Mutations in a minibinder designed against ribosomal protein uS11

The target is the small ribosomal subunit protein uS11 from Candidatus Vidania fulgoroideae. Its site comprises an exposed strand, an adjacent helix and the loops around them.

Target sequence: MYKCELYIISTKNNTIVTFKKFKNVVFCKSAGNLKFKGTKKSTPFAAQKLGEFVYNEIKKQNIKEINIKTKGFGPGREAILRVFSSESINIRKISDITPYPHNGCRPKKKRRV

Starting sequence of the 69-residue binder: EKEPDLSIKEFLYFLRKRREYVEEFFKLYGEEDIIAIEFESENGKYFFTLIKKKGRIRAIIENGKLIKQ

Co-folded model of the target and the binder:
Amino acid sequence: MYKCELYIISTKNNTIVTFKKFKNVVFCKSAGNLKFKGTKKSTPFAAQKLGEFVYNEIKKQNIKEINIKTKGFGPGREAILRVFSSESINIRKISDITPYPHNGCRPKKKRRV
Amino acid sequence: EKEPDLSIKEFLYFLRKRREYVEEFFKLYGEEDIIAIEFESENGKYFFTLIKKKGRIRAIIENGKLIKQ
């Protein structure tokens, strides 16, 4: 009876993953923690390696079902999500929680005719 | 062997079209301040939900289009 959530934050400089079981943070890991440095931290390759590490950790805990929340538009977003496309973990819900600008989510633009 | 509840491929597809779905949503429901977006699969259907400070607005995705509920 575990509620497991995976939070993926993808910035232009880094990719960061936080895994929770219920209210408890089990781990938080980033591309920097995997010894990628500088601009390498923001690469799809670094995100892929981070995802593989996280996937293996979740599997070690015999977790079969997770929810995913993503934030940001960094280049690692697709790469890390693709790691979880394997069939060994069921993904019940995926959410994108990227914040929108304060003046609304669509700026008023002149009509194009 | 059967399809999972929600596929990562479909989620990535929706993320790529995120701007287009937000624009279509605004045409249907009016302009709002959005905090987050959720995509959800339930009973073989896909949903696009906008989360605001004061609640949620959920639409069904059919044939790549938002359907007002």

All structures and outcomes here are computed predictions, and none has been checked by experiment. In the starting model, the binder's first strand pairs with the target backbone at I94 and D96, while its first helix runs from target L81 and S85 toward Y100. Each variant is compared with the parent, the best design up to that point. Mutations always refer to the binder.

Following E32G/I37D, the binder is predicted to bind more weakly, and no reliable complex is obtained. In the parent, loop residue E32 has no steady target contact, whereas I37 on the first strand makes a backbone hydrogen bond with target D96. Aspartate favors strands less than isoleucine does and brings a negative charge near D96, which may disturb the pairing. The glycine could also contribute by making the loop more flexible.

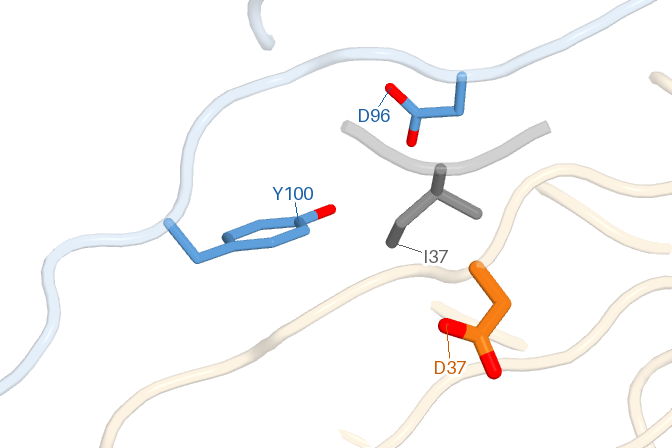
I37D is shown with target D96 and Y100, with the old side chain in gray, the new one in orange and target residues in blue. These views use one predicted model apiece and draw its polar contacts as dashes; the text follows the consensus of the predictions, so the two can differ.

For F11M/F39Y, predicted affinity is far higher than the parent's. On the helix, F11 touches target L81, I94 and S95, whereas M11 lies against I91 and I94. Y39 keeps the backbone bond to target I94 and also packs against that residue. The binder shifts, allowing its D5 to hydrogen-bond to target N90 and its L6 to pair with the I91 backbone. Flexible methionine may fit this hydrophobic patch better than a rigid ring, although neither mutation is tested separately. This variant becomes the parent.

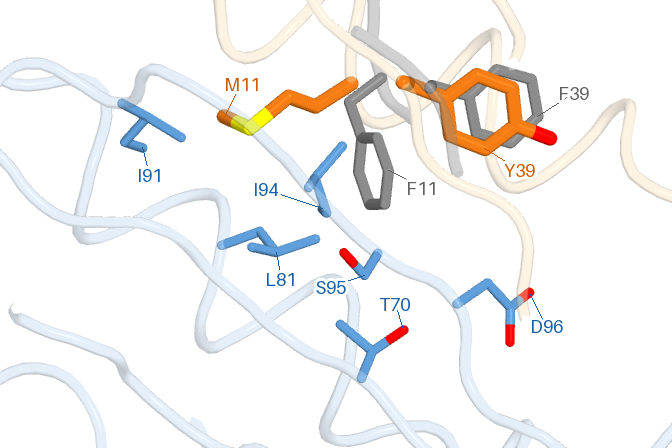
F11M and F39Y are shown with target T70, L81, I91, I94, S95 and D96.

The L12I/R18S/F48A variant is expected to bind about as tightly as the parent. Of target E78, L81 and R82, which L12 touches, I12 retains only E78. S18 replaces the salt bridge to target D96 with a hydrogen bond and still touches Y100, while position 48 makes no steady contact in either form. New contacts, including binder R19 against target Y100, may offset the losses. The parent is retained.

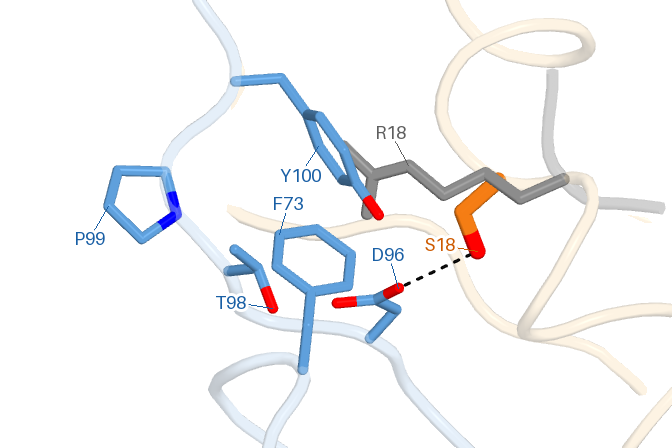
R18S is shown with target F73, D96, T98, P99 and Y100.

When the binder is altered by L15A/R18M/E40Y, its predicted grip is greatly loosened, and the model cannot place it with confidence. In the parent, L15 contacts target R77 and I94, R18 forms a salt bridge with D96, and E40 rests against K93. Alanine removes hydrophobic bulk from the middle of the helix, and methionine cannot make a polar bond to D96 as arginine and serine do. Either could matter, as could the large ring at position 40.

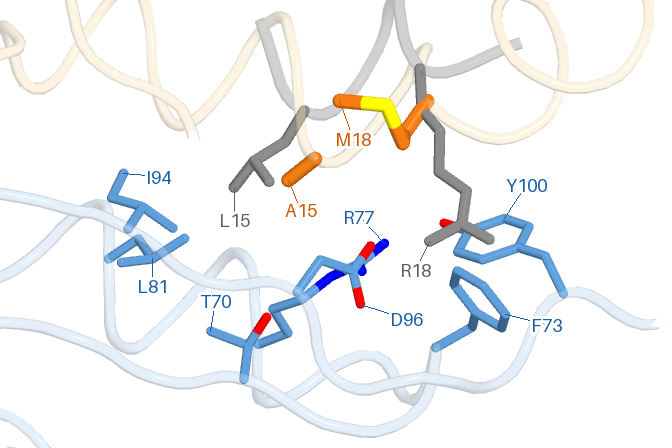
R18M and L15A are shown with target T70, F73, R77, L81, I94, D96 and Y100.

With L12S/A36I, predicted binding is much weaker, and no dependable binding mode emerges. Serine is probably too small and polar to replace L12 against target E78, L81 and R82. On the strand, isoleucine may be too bulky for the place where A36 meets target I97. The two effects cannot be separated.

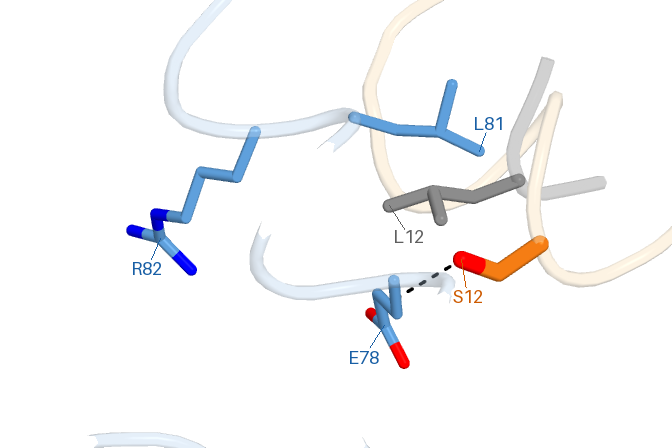
L12S is shown with target E78, L81 and R82.

Variant A36V/E38M/E40S has a far lower computed affinity than the parent. V36 still touches target I97. M38 stays against target K93 but gives up the salt bridge and the S95 contact made by E38, and S40 no longer reaches K93. Removing both glutamates beside this lysine plausibly costs favorable electrostatics along the paired strands.

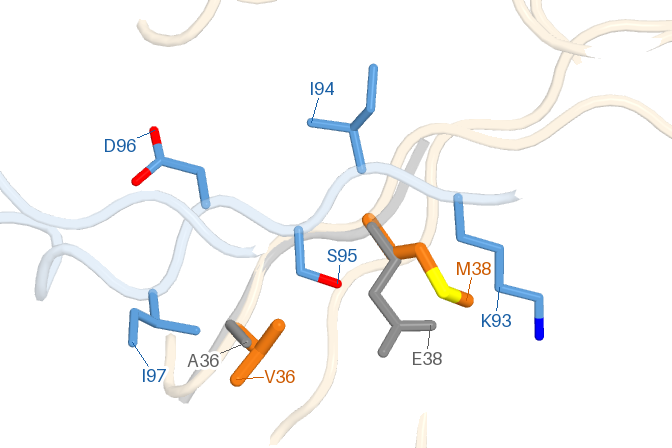
E38M and A36V are shown with target K93, I94, S95, D96 and I97.

The I34L/E38Q variant is expected to bind far less tightly than the parent, and its predicted position on the target is uncertain. Glutamine has nearly the shape of E38 but lacks the charge for a salt bridge with target K93, suggesting that the charge matters. However, leucine also changes the shape of loop residue 34, which lies against target Y100 in the parent.

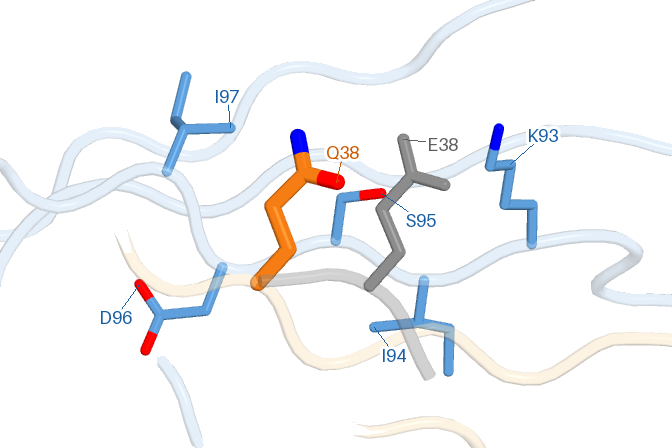
E38Q is shown with target K93, I94, S95, D96 and I97.

Following P4D/D5T/V22I, the binder is predicted to bind more strongly. In the N-terminal loop, D4 only grazes the target, as P4 does. T5 rests on target N90, giving up the hydrogen bonds of D5 but also removing a negative charge near target E65. On the helix, I22 keeps the contact with target Y100 and offers it a larger nonpolar side chain. Reduced repulsion and fuller packing are both possible explanations. All three mutations are carried forward.

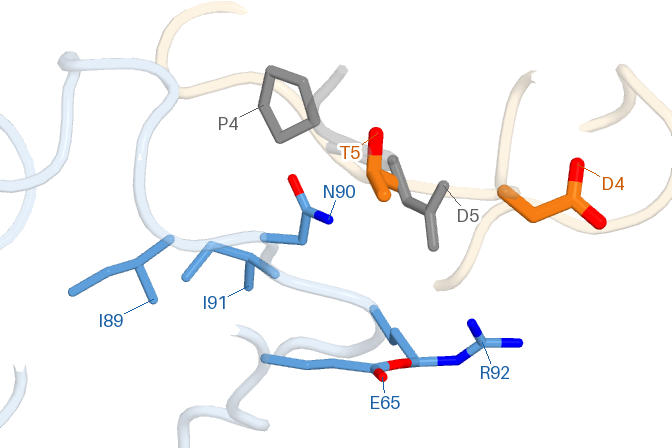
D5T and P4D are shown with target E65, I89, N90, I91 and R92.

For I8V/S41A/F48A, modelled affinity is higher than the parent's. V8 keeps the contacts of I8 with target L81, R82 and S85 and adds F84, so the shorter side chain may let the helices sit closer. Further along, binder L15 now touches target D96, and R18 gains a hydrogen bond to the P99 backbone. Position 41 only brushes target R92 and position 48 has no steady contact, so any effect from them is probably indirect. This variant becomes the parent.

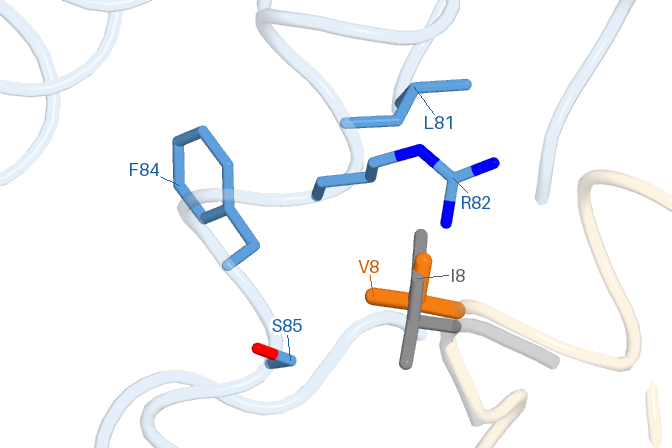
I8V is shown with target L81, R82, F84 and S85.

The L12I/F26M/I35E variant is expected to bind about as well as the parent, which is retained. I12 loses target L81 but keeps E78 and R82. On the same helix, M26 preserves the contact with target Y100 and adds C105, while strand position 35 remains marginal to the interface. As in L12I/R18S/F48A, isoleucine appears to be an acceptable substitute for L12.

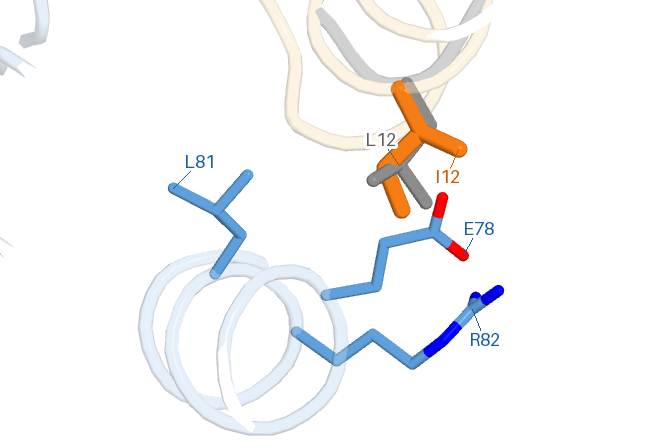
L12I is shown with target E78, L81 and R82.

Altering the binder by L6K/E31V/E38R greatly loosens its predicted hold. K6 loses the backbone bond to target I91 and the packing against K93 and I94. R38 touches only S95, and its positive charge would be expected to repel the target lysine that E38 attracts. V31 gives up just a faint contact with target N103. The binder shifts, and its V8 leaves target L81 and R82.

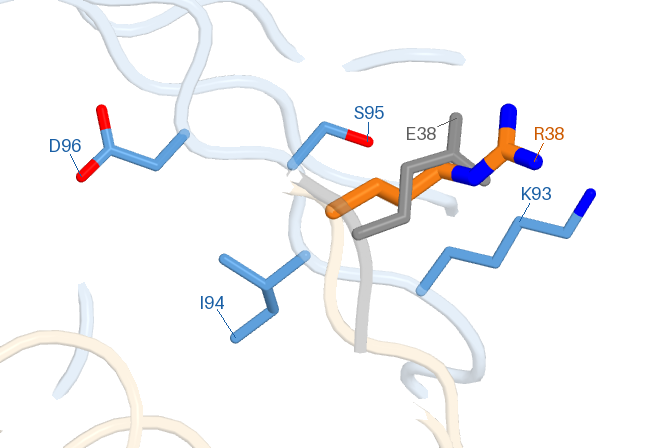
E38R is shown with target K93, I94, S95 and D96.

With E31I/I37L/F47Y, the binder is predicted to bind much more weakly. L37 keeps the backbone bond to target D96, I31 loses only the faint N103 contact, and position 47 stays clear of the target. Elsewhere, binder R18 loses its bond to target P99, and binder F26 leaves Y100. These modest changes do not readily explain so large a drop.

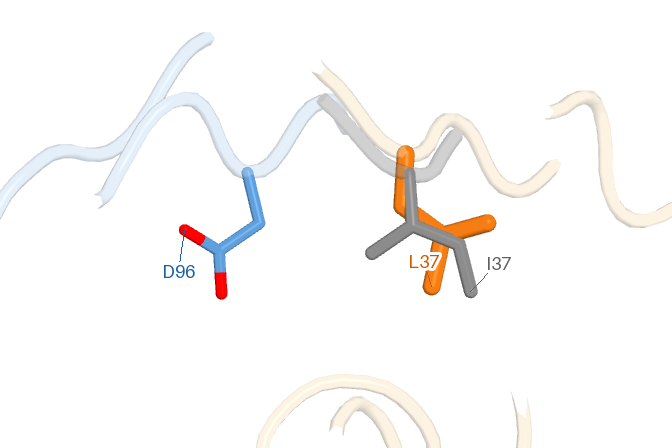
I37L is shown with target D96.

Variant L6S/A36M/E40Y has a lower predicted affinity than the parent. M36 and Y40 maintain the contacts with target I97 and K93, respectively. S6, like K6 earlier, makes no steady contact, and binder T5 lifts away from target N90. A hydrophobic side chain at position 6 therefore seems to help hold this loop on the target, although the other mutations may share in the loss.

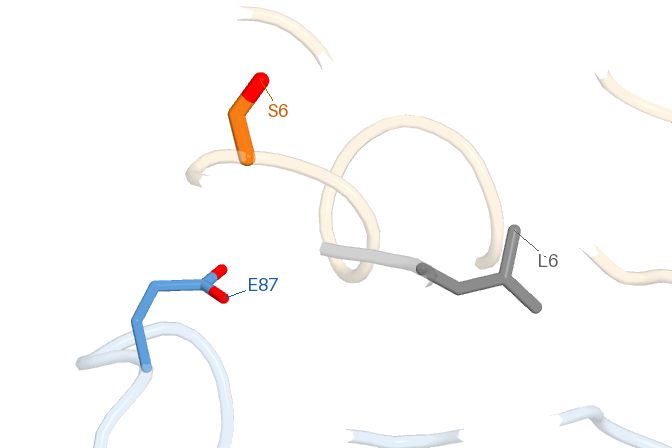
L6S is shown with target E87, with the parent laid onto the variant's pose.

The L15K/I22M/E23L variant is predicted to bind less tightly than the parent. K15 gains a salt bridge with target D96 and a hydrogen bond to T70, M22 stays on Y100, and L23 reaches R106 and P107. Against this, binder R18 loses its T98 packing and P99 bond, and binder F26 leaves Y100. Placing a charged group beside target L81 and I94 may cost more in lost hydration than the new bonds return.

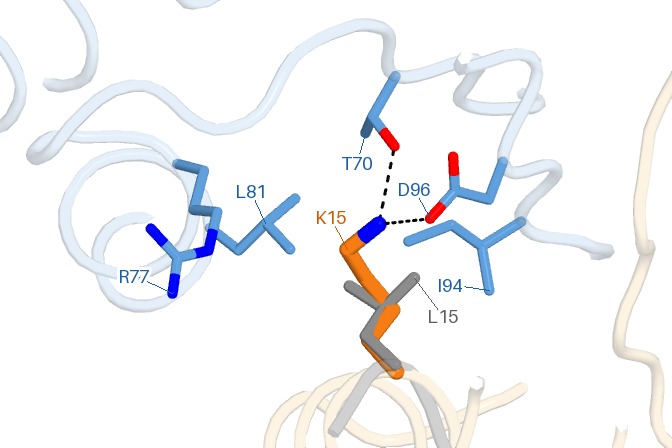
L15K is shown with target T70, R77, L81, I94 and D96.

Following L15I/E38L/Y39F, predicted binding is far weaker, with no trustworthy arrangement of the complex. Leucine at 38 can form neither the salt bridge to target K93 nor the hydrogen bond to S95, consistent with the other E38 replacements. Isoleucine reshapes the side chain facing target R77, I94 and D96, and F39 reverses a mutation carried forward earlier. Any of the three could contribute.

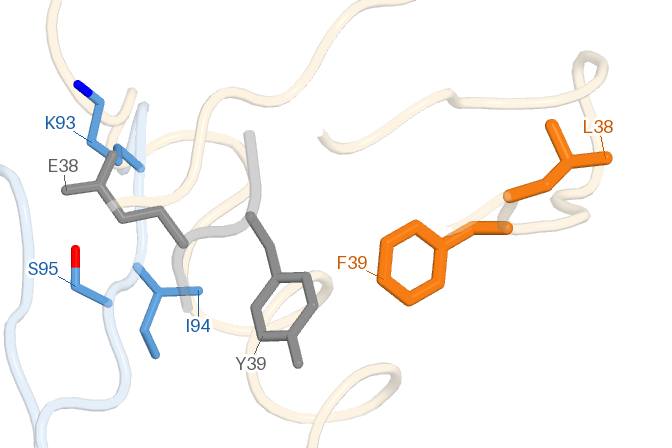
E38L and Y39F are shown with target K93, I94 and S95, with the variant laid onto the parent's pose.

For L6Y/V8Q/L12Y, computed affinity is lower than the parent's. Y6 touches target I91 but loses the backbone bond to it. Q8 leaves the target helix and hydrogen-bonds to the I89 backbone, while Y12 bonds to the L81 backbone and packs against L81, S85 and I94. Binder L15 also parts from target R77, and binder E38 no longer packs against K93. The larger side chains seem to displace the helix despite their new bonds.

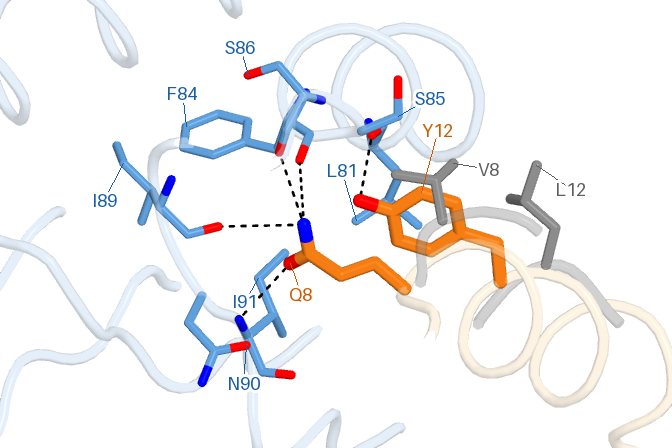
L12Y and V8Q are shown with target L81, F84, S85, S86, I89, N90 and I91.

The best design overall carries P4D/D5T/I8V/F11M/V22I/F39Y/S41A/F48A. It is predicted to bind far better than the starting design, and its interface is modelled with confidence.

Final binder sequence: EKEDTLSVKEMLYFLRKRREYIEEFFKLYGEEDIIAIEYEAENGKYFATLIKKKGRIRAIIENGKLIKQ

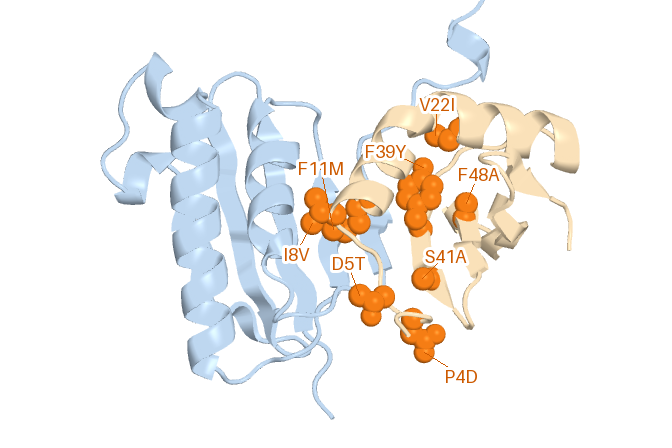
The final complex is shown with the target in pale blue, the binder in pale orange and side chains that differ from the start as orange spheres.

For this target, the predictions favor backbone pairing of binder residues 6, 37 and 39 with target I91, D96 and I94, respectively. They favor glutamate at 38, opposite target K93, since every variant replacing it fares far worse. Moderately sized nonpolar side chains suit the patch around target L81, I91 and I94: leucine at 6 and 15, valine at 8, methionine at 11, and leucine or isoleucine at 12, with tyrosine alongside at 39. Target D96 appears to suit a hydrogen-bond donor at 18, arginine or serine, and target Y100 is best met by nonpolar residues at 22, 26 and 34.

The predictions argue against polar or charged replacements at 6 and 15, bulky ones at 8 and 12, enlarging A36, and replacing I37 or E40. Because every variant combines mutations, these preferences are inferences from recurring patterns, and the contribution of each position remains uncertain.